# Designing a nanobody against a bacterial Ryr domain protein

The target is a bacterial ryanodine receptor Ryr domain-containing protein.

Target sequence: MGKSTGAGPSLAGIREKLAQAIHKKYRVNQAGKKSPDDPAMQSWEQLREDLQESNRQQAEQIPEKLQAVGYGIRPAAGGEPSKMGLTPEELELLARMEHDRWLAEKTRAGWRYGVPRDDAKKLHPCLVPWEQLPEEEKEKDRQAVRQIPGLLAAAHLKIYKLG

Starting nanobody, numbered sequentially along the chain: QVQLVESGGGSVQPGESLRLSCQASGRISSLGIMAWYRQAPGKQRELVARITRVGKAEYGDSAWGRFTISRDNTRNTVYLQMTSLNVEDTAVYYCNGLWAYGLESLEPKEYWGRGTQVTVSS

Backbone model:
């Protein structure tokens, strides 16, 4: 039962590394803005299982986002984050893709629109179409997109132009 | 699994126009980059045009200024509008698509249509 050794790094391992990097970046971005006791501010090992899975699902869509604007991903030895020359329109498309992904995830998990946010009742005020999302919330999605090159570099991946 | 079907080819006279269409069908989770290639008899296949999901187009040398690629994401269709055709444009024109389906593979999957003949002759 020999297995080929010609395959690249484990895709499950890459997803996990990316999910953890996404979470680490979230904690950095929210430091000073959220209580240290916030469930989303916990270390990866102590993070609630549904929050870990949400980060994994965000990581899983990175290849599709990049392809939508003409980029692919390949292994790299490490080094500097790749450059991604996104126009404002391309950044907005990818940010919308992230909101739509999160919206679908929450909807499948039984969440509905509601004010104020109530985790016990699964109500969230951002469960609205992109067009109705407050600008502050849209900017969080744009920032998630801007972070992709750094996340990929941390996982020993680089971005290249398809074609 | 994914099929690309070209249409709109045919015979025309020099100076005339044609519009090619390529419709994608099958198990498509998203459309990435779509392109037109062509292969004249005895020549290598060459890029004519490609277009991203957001509509950013790039053109090969032979198409620049005369051909326009466009796409309709709601119909999963890409078009090639060809104007000022000449005999050197005679070729089989192929639709091409590149998709990614997640982290199962870092390389996008590539699909080709069967091609549609364009013939320009007096």
């Amino acid at each position: 039962m020999g297995k080929s050794t010609g395959a690249g790094p484990s895709l499950a391992g890459i997803r996990e590394k990316l999910a953890q990097a996404i979470h680490k970046k979230y904690r950095v971005n929210q430091a000073g803005k959220k209580s240290p006791d916030d469930p989303a501010m916990q270390s990866w090992e102590q993070l609630r299982e549904d929050l870990q899975e949400s980060n994994r699902q965000q990581a899983e869509q990175i290849p599709e986002k990049l392809q939508a604007v003409g980029y692919g991903i390949r292994p790299a030895a490490g080094g500097e984050p790749s450059k991604m020359g996104l126009t404002p329109e391309e950044l907005e498309l990818l940010a919308r893709m992230e909101h739509d992904r999160w919206l679908a995830e929450k909807t499948r998990a039984g969440w509905r629109y509601g004010v104020p946010r109530d985790d016990a009742k699964k109500l969230h005020p951002c469960l609205v179409p992109w067009e109705q999302l407050p600008e502050e919330e849209k900017e969080k999605d744009r920032q998630a997109v801007r972070q992709i090159p750094g996340l990929l570099a941390a996982a020993h991946l680089k971005i290249y132009k398809l074609g | 699994q994914v099929q690309l079907v070209e249409s709109g080819g045919g015979s025309v006279q020099p100076g005339e126009s044609l519009r090619l269409s390529c419709q994608a069908s099958g198990r498509i989770s998203s459309l990435g980059i779509m392109a037109w290639y062509r292969q004249a008899p005895g020549k290598q296949r060459e890029l004519v045009a490609r277009i991203t999901r957001v509509g950013k187009a790039e053109y090969g040398d032979s198409a620049w200024g005369r051909f326009t690629i466009s796409r309709d994401n709601t119909r999963n269709t890409v078009y090639l509008q060809m104007t000022s055709l000449n005999v050197e444009d005679t070729a089989v024109y192929y639709c091409n698509g590149l998709w990614a389906y997640g982290l199962e593979s870092l390389e996008p999957k590539e699909y080709w249509g069967r091609g549609t003949q364009v013939t320009v002759s007096s």

All structures and binding effects here are computed rather than measured, so they may be mistaken.

## CDR2 and neighbouring loops against the target helices

Problem: Characterise the binding outcome of the nanobody mutations Ser29Tyr in CDR1 and Val54Ile in CDR2.

Solution: Predicted binding is essentially unchanged. Ser29 only grazes target Glu64, and tyrosine finds no lasting partner. Ile54 keeps valine's contact with target Leu93 and also reaches Glu90, while binder Ile33 loses target Gly70. The added bulk seems to buy little, and the starting design remains our template.

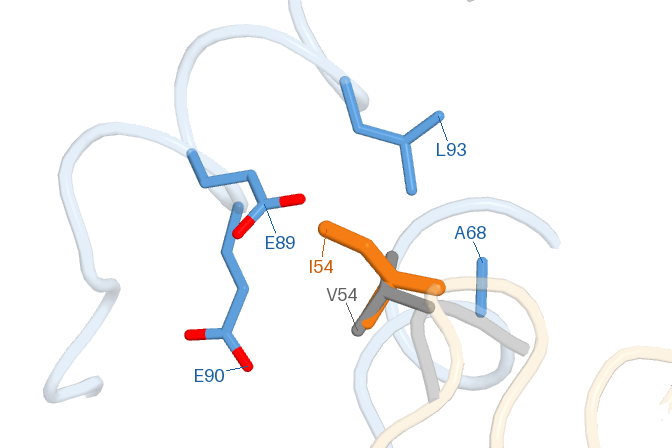
Val54Ile beside target Ala68, Glu89, Glu90 and Leu93, with the old side chain gray, the new one orange and target residues blue. Each close-up shows one of several predicted models, with close polar atoms joined by dashes; the text goes by what most predictions agree on, which may be fewer bonds.

Problem: With Lys56Arg in CDR2 and Ala100Val in CDR3, is binding tightened or loosened?

Solution: Tightened, by the look of the prediction. Lys56 hardly reaches target Glu90, whereas arginine, with its broad charged tip, forms a salt bridge to it. Val100 keeps alanine's packing and backbone hydrogen bond with target Gln67 and adds Pro63. Either mutation could supply the gain, and both enter the template.

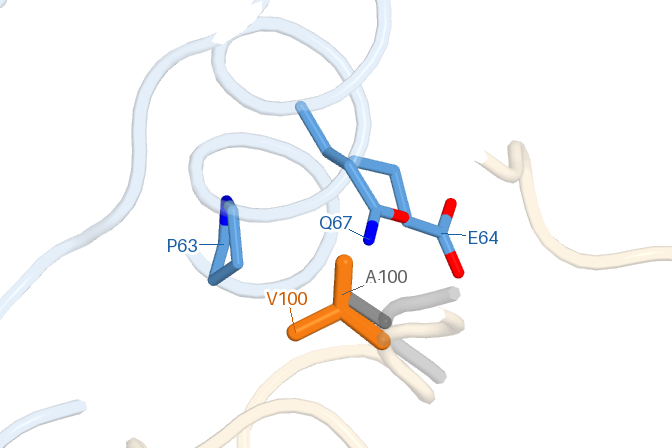
Ala100Val beside target Pro63, Glu64 and Gln67.

Problem: Could you tell me whether Arg53Tyr in CDR2 improves affinity?

Solution: Yes, predicted affinity improves. In the template, Arg53 simply rests against target Ala68. Tyrosine covers both Ala68 and Leu93, and binder Leu31 gains contact with target Gln67. A ring plausibly suits this nonpolar patch better than a charge does. Tyr53 is carried forward.

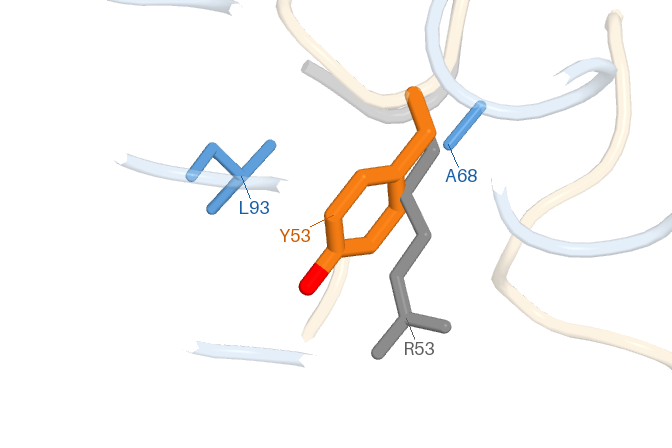
Arg53Tyr beside target Ala68 and Leu93.

## CDR3 and the surface around target Glu60

Problem: Characterise the binding outcome of Glu104Asp in CDR3.

Solution: Modelled binding is about the same. Glu104 brushes target Leu11 and Glu60, and aspartate puts its negative charge near that of Glu60. Binder Leu103 gains target Leu18, and binder Leu106 trades target Pro75 for Ile73. Meanwhile, binder Val100 loses target Pro63, and binder Gly102 loses its backbone hydrogen bond to target Glu64. Gains and losses may cancel, and the template stands.

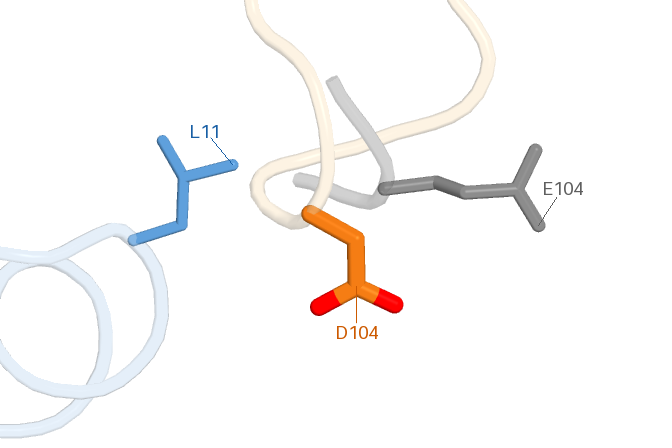
Glu104Asp beside target Leu11.

Problem: With Leu98Ile and Glu104Asp together in CDR3, is binding tightened or loosened?

Solution: Tightened, according to the model. Leu98 lies against target Leu162, whereas isoleucine only skims Gln67, Leu162 and Gly163. Asp104 holds no steady contact. The surrounding shifts largely repeat the previous round, although binder Leu103 also gains target Ala59 and loses its backbone hydrogen bond to Glu60. Since Glu104Asp alone is neutral, Ile98 appears to matter, by itself or with Asp104, but the contacts do not show why. Both join the template.

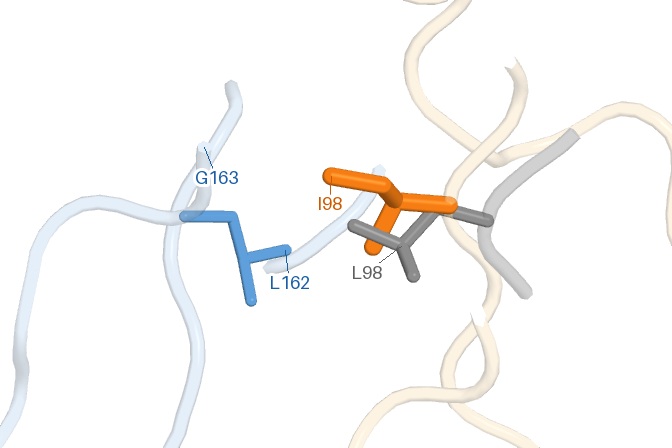
Leu98Ile beside target Leu162 and Gly163.

Problem: Would you tell me whether Thr52Tyr in CDR2, with Leu103His in CDR3, improves affinity?

Solution: No, predicted affinity drops sharply. In the template, Thr52 touches target Val69, and Leu103 nestles among target Arg15, Leu18, Ala59, Glu60 and Pro63. The variant cannot be placed reliably, so its contacts are unknown. Polar histidine may fit leucine's niche poorly, or tyrosine may crowd CDR2. Neither is kept.

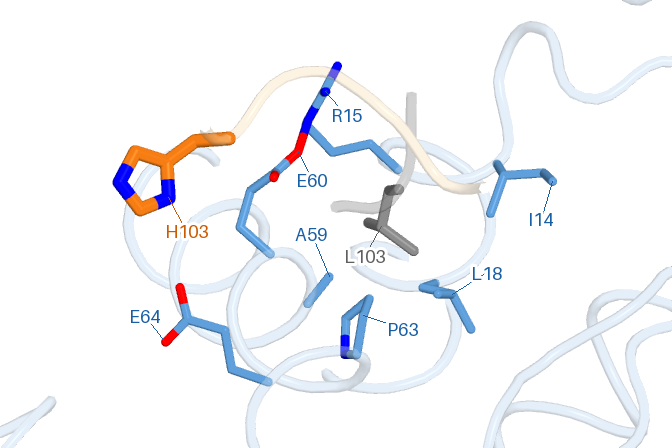
Leu103His, laid onto the template's pose, among target Ile14, Arg15, Leu18, Ala59, Glu60, Pro63 and Glu64.

## Around target Ala68 and the target's C-terminal end

Problem: Characterise the binding outcome of Ser29Asp in CDR1 with Tyr53Trp in CDR2.

Solution: Computed binding is much the same. Ser29 grazes target Gln67, and aspartate has no stable partner. Trp53 reproduces tyrosine's packing and backbone-to-backbone hydrogen bond with target Ala68, so the larger ring seems to add nothing. Binder Leu31 loses target Gln67, and binder Leu103 loses target Ala59. We keep the template.

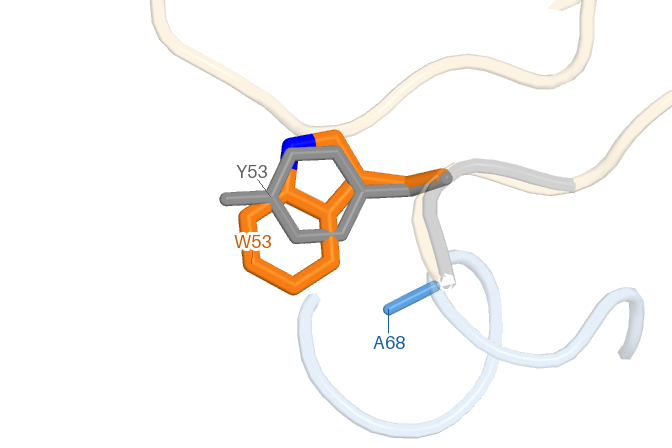
Tyr53Trp beside target Ala68.

Problem: With Pro108Trp in CDR3, is binding tightened or loosened?

Solution: Greatly loosened, the prediction says. Tryptophan retains proline's contact with target Leu162 and even adds a hydrogen bond to Tyr160, while binder Arg50 loses target Gly163. These contacts hardly explain so large a fall. Proline restricts its backbone, so replacing it may cost CDR3 a useful shape. Pro108 stays.

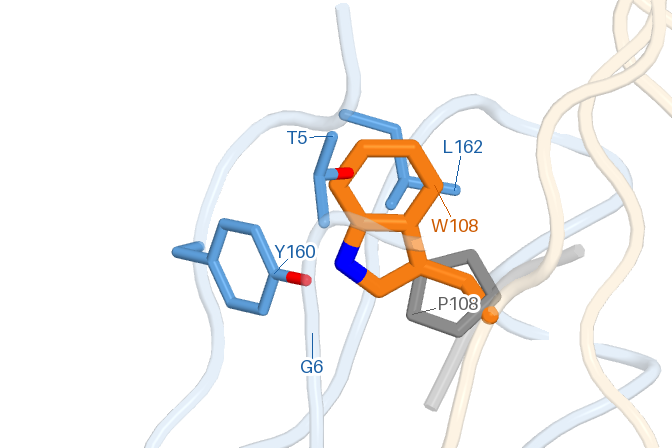
Pro108Trp beside target Thr5, Gly6, Tyr160 and Leu162.

Problem: Can you tell me whether Leu31Ser in CDR1, with Arg50Tyr in CDR2, improves affinity?

Solution: No, expected affinity drops. Like leucine, Ser31 touches target Glu64 and Gln67. It adds contact with Ala68 and hydrogen bonds to Gln67 and the Glu64 backbone. However, Tyr50 loses arginine's contact with target Gly163, and the salt bridge from binder Glu58 to target Lys161 disappears. These losses may outweigh the new bonds, though the round cannot separate the mutations. Both are set aside.

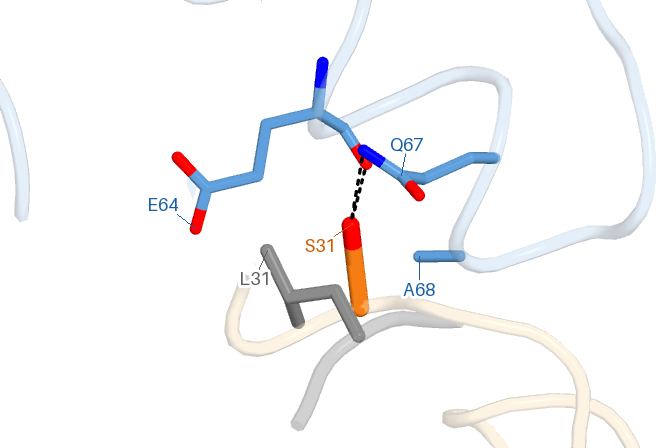
Leu31Ser beside target Glu64, Gln67 and Ala68.

Problem: Characterise the binding outcome of Leu31Phe and Gly32Phe in CDR1.

Solution: Predicted binding is severely impaired. Phe31 gives up leucine's contacts with target Glu64 and Gln67. Phe32 now lies against those residues and Ala68, where glycine only brushed Gln67. Fitting two adjacent rings while losing a flexible glycine may distort the loop. The template is unchanged.

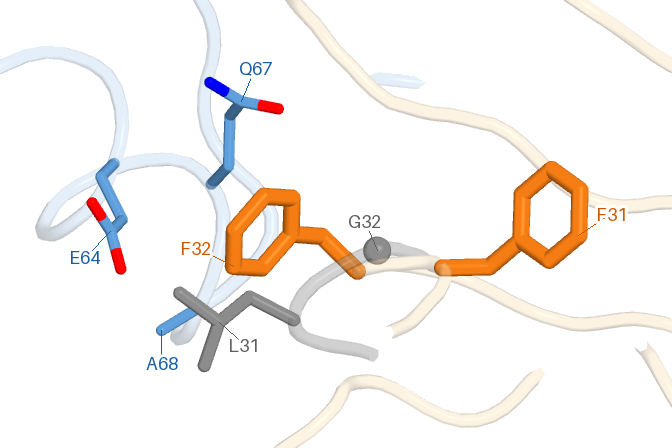
Leu31Phe and Gly32Phe near target Glu64, Gln67 and Ala68, with the old binder laid onto the new pose.

Problem: With Arg50Leu and Arg56Thr in CDR2, is binding tightened or loosened?

Solution: Much loosened, by the look of the model. In the template, Arg50 touches target Gly163, while Arg56 forms a salt bridge with target Glu90 and a hydrogen bond to the Gly85 backbone. No dependable bound arrangement emerges for the variant. Shorter, uncharged side chains probably cannot replace these interactions, although each mutation's share is unknown. Both arginines stay.

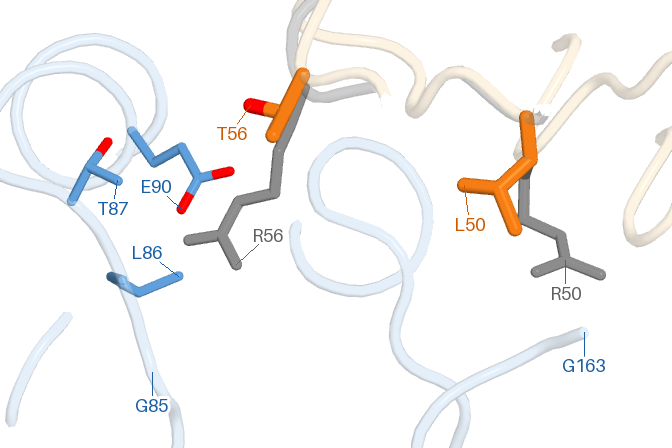
Arg56Thr and Arg50Leu, laid onto the template's pose, near target Gly85, Leu86, Thr87, Glu90 and Gly163.

Problem: Could you tell me whether Leu31Lys in CDR1, with Val54Ala in CDR2, improves affinity?

Solution: Yes, computed affinity improves. Lys31 keeps leucine's contacts with target Glu64 and Gln67, adds Ala68 and Met97, and forms a salt bridge with Glu64. Its hydrocarbon stem and charged tip seem to suit this mixed surface. Ala54 sheds valine's packing against target Ala68, Val69, Glu90 and Leu93 but preserves the backbone hydrogen bond with Ala68. Binder Leu103 also gains target Ile14 and recovers its backbone bond to Glu60. Neither mutation can be credited alone, and both enter the template.

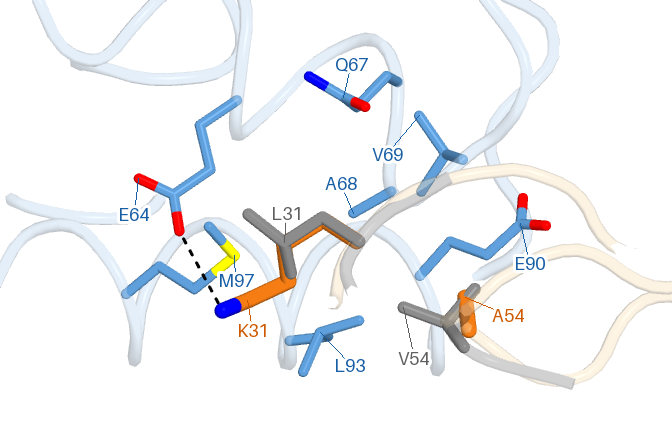
Leu31Lys and Val54Ala beside target Glu64, Gln67, Ala68, Val69, Glu90, Leu93 and Met97.

## Along the target helix from Ala59 to Val69

Problem: Characterise the binding outcome of Ser29Ala in CDR1 with Val100Tyr in CDR3.

Solution: Modelled binding is strongly impaired. Ala29 loses serine's faint touch on target Gln67. Tyr100 keeps valine's backbone hydrogen bond to target Gln67, exchanges packing against Leu162 for Pro63, Gln67 and Gly72, and bonds to the Ile73 backbone. Binder Leu106 gains target Pro75, but binder Lys31 loses target Gln67, and binder Leu103 loses target Ile14 and Leu18. The ring may win its contacts by displacing its neighbours, though it is not tested alone. Neither mutation is kept.

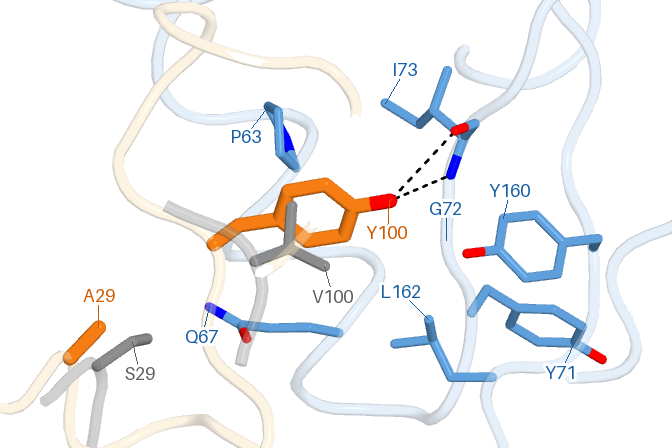
Val100Tyr and Ser29Ala, with target Pro63, Gln67, Tyr71, Gly72, Ile73, Tyr160 and Leu162.

Problem: With Leu103Ile in CDR3, is binding tightened or loosened?

Solution: Seemingly neither, in the prediction. Isoleucine keeps leucine's packing against target Ile14, Arg15, Glu60 and Pro63, but loses Leu18, Ala59 and the backbone hydrogen bond to Glu60. Binder Lys31 also loses target Gln67. A nonpolar side chain of the same size apparently fills enough of the niche. The template retains Leu103.

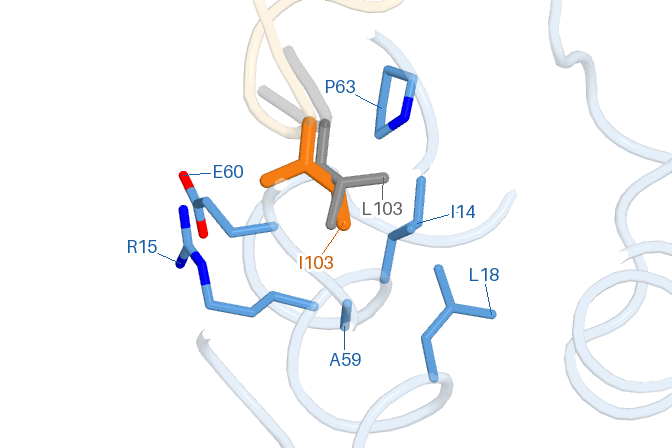
Leu103Ile among target Ile14, Arg15, Leu18, Ala59, Glu60 and Pro63.

Problem: Would you tell me whether Thr52Leu with Tyr53Ile, both in CDR2, improves affinity?

Solution: No, predicted affinity drops steeply. Leu52 keeps threonine's contact with target Val69 and adds Gly70. Ile53 still touches target Ala68, but loses tyrosine's backbone hydrogen bond there and its contact with Leu93. Binder Lys31 also stops packing against target Glu64, Gln67 and Ala68, suggesting that the disturbance spreads to CDR1. The template stands.

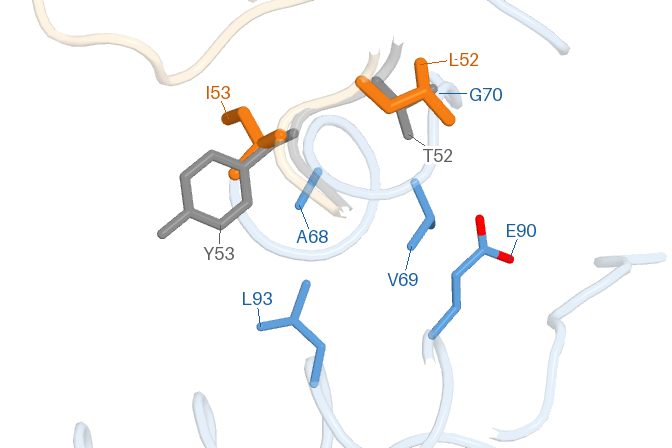
Thr52Leu and Tyr53Ile beside target Ala68, Val69, Gly70, Glu90 and Leu93.

## The interface as a whole

The best design carries Leu31Lys, Arg53Tyr, Val54Ala, Lys56Arg, Leu98Ile, Ala100Val and Glu104Asp. It is predicted to bind far better than the starting nanobody, with a confidently modelled interface.

Final sequence: QVQLVESGGGSVQPGESLRLSCQASGRISSKGIMAWYRQAPGKQRELVARITYAGRAEYGDSAWGRFTISRDNTRNTVYLQMTSLNVEDTAVYYCNGIWVYGLDSLEPKEYWGRGTQVTVSS

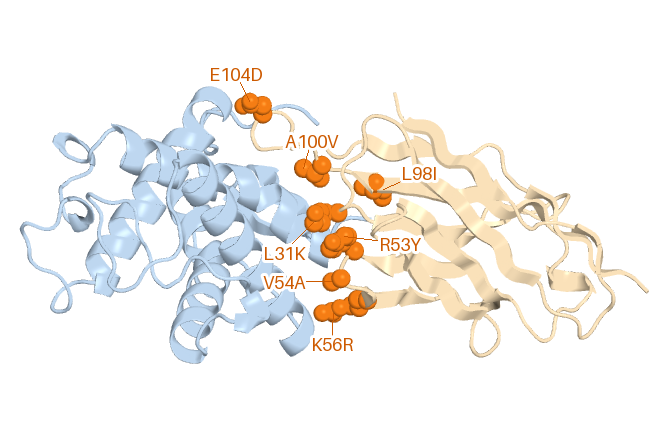
The whole final complex, with the target pale blue, the binder pale orange and side chains that differ from the start as orange spheres.

What, then, does this target want? In CDR1 and CDR2, the predictions favor a close fit around target Ala68, whose backbone bonds to binder positions 53 and 54. Position 53 suits an aromatic ring, either tyrosine or tryptophan, while alanine suffices at 54. Alongside them, binder Thr52 meets target Val69, and binder Ile33 meets target Gly70 and Leu162.

In CDR3, they favor moderately sized nonpolar side chains: leucine or isoleucine at 103 between the target helices, Leu106 against target Leu11, Pro63 and Ile73, and Ile98, Val100 and Pro108 near target Leu162. The favored design also pairs opposite charges, matching binder Lys31, Arg56, Glu58 and Asp104 with target Glu64, Glu90, Lys161 and Arg15, respectively. No replacement tried at binder position 29 finds a steady partner.

The predictions argue directly against tryptophan at binder position 108. From paired mutations, they also caution against removing the arginines at 50 and 56, enlarging Thr52, placing rings at both 31 and 32, or introducing Ile53, Tyr100 or His103. Several variants gain hydrogen bonds yet lose predicted affinity, so a new contact seems most useful when the neighbouring loops keep their own hold on the target.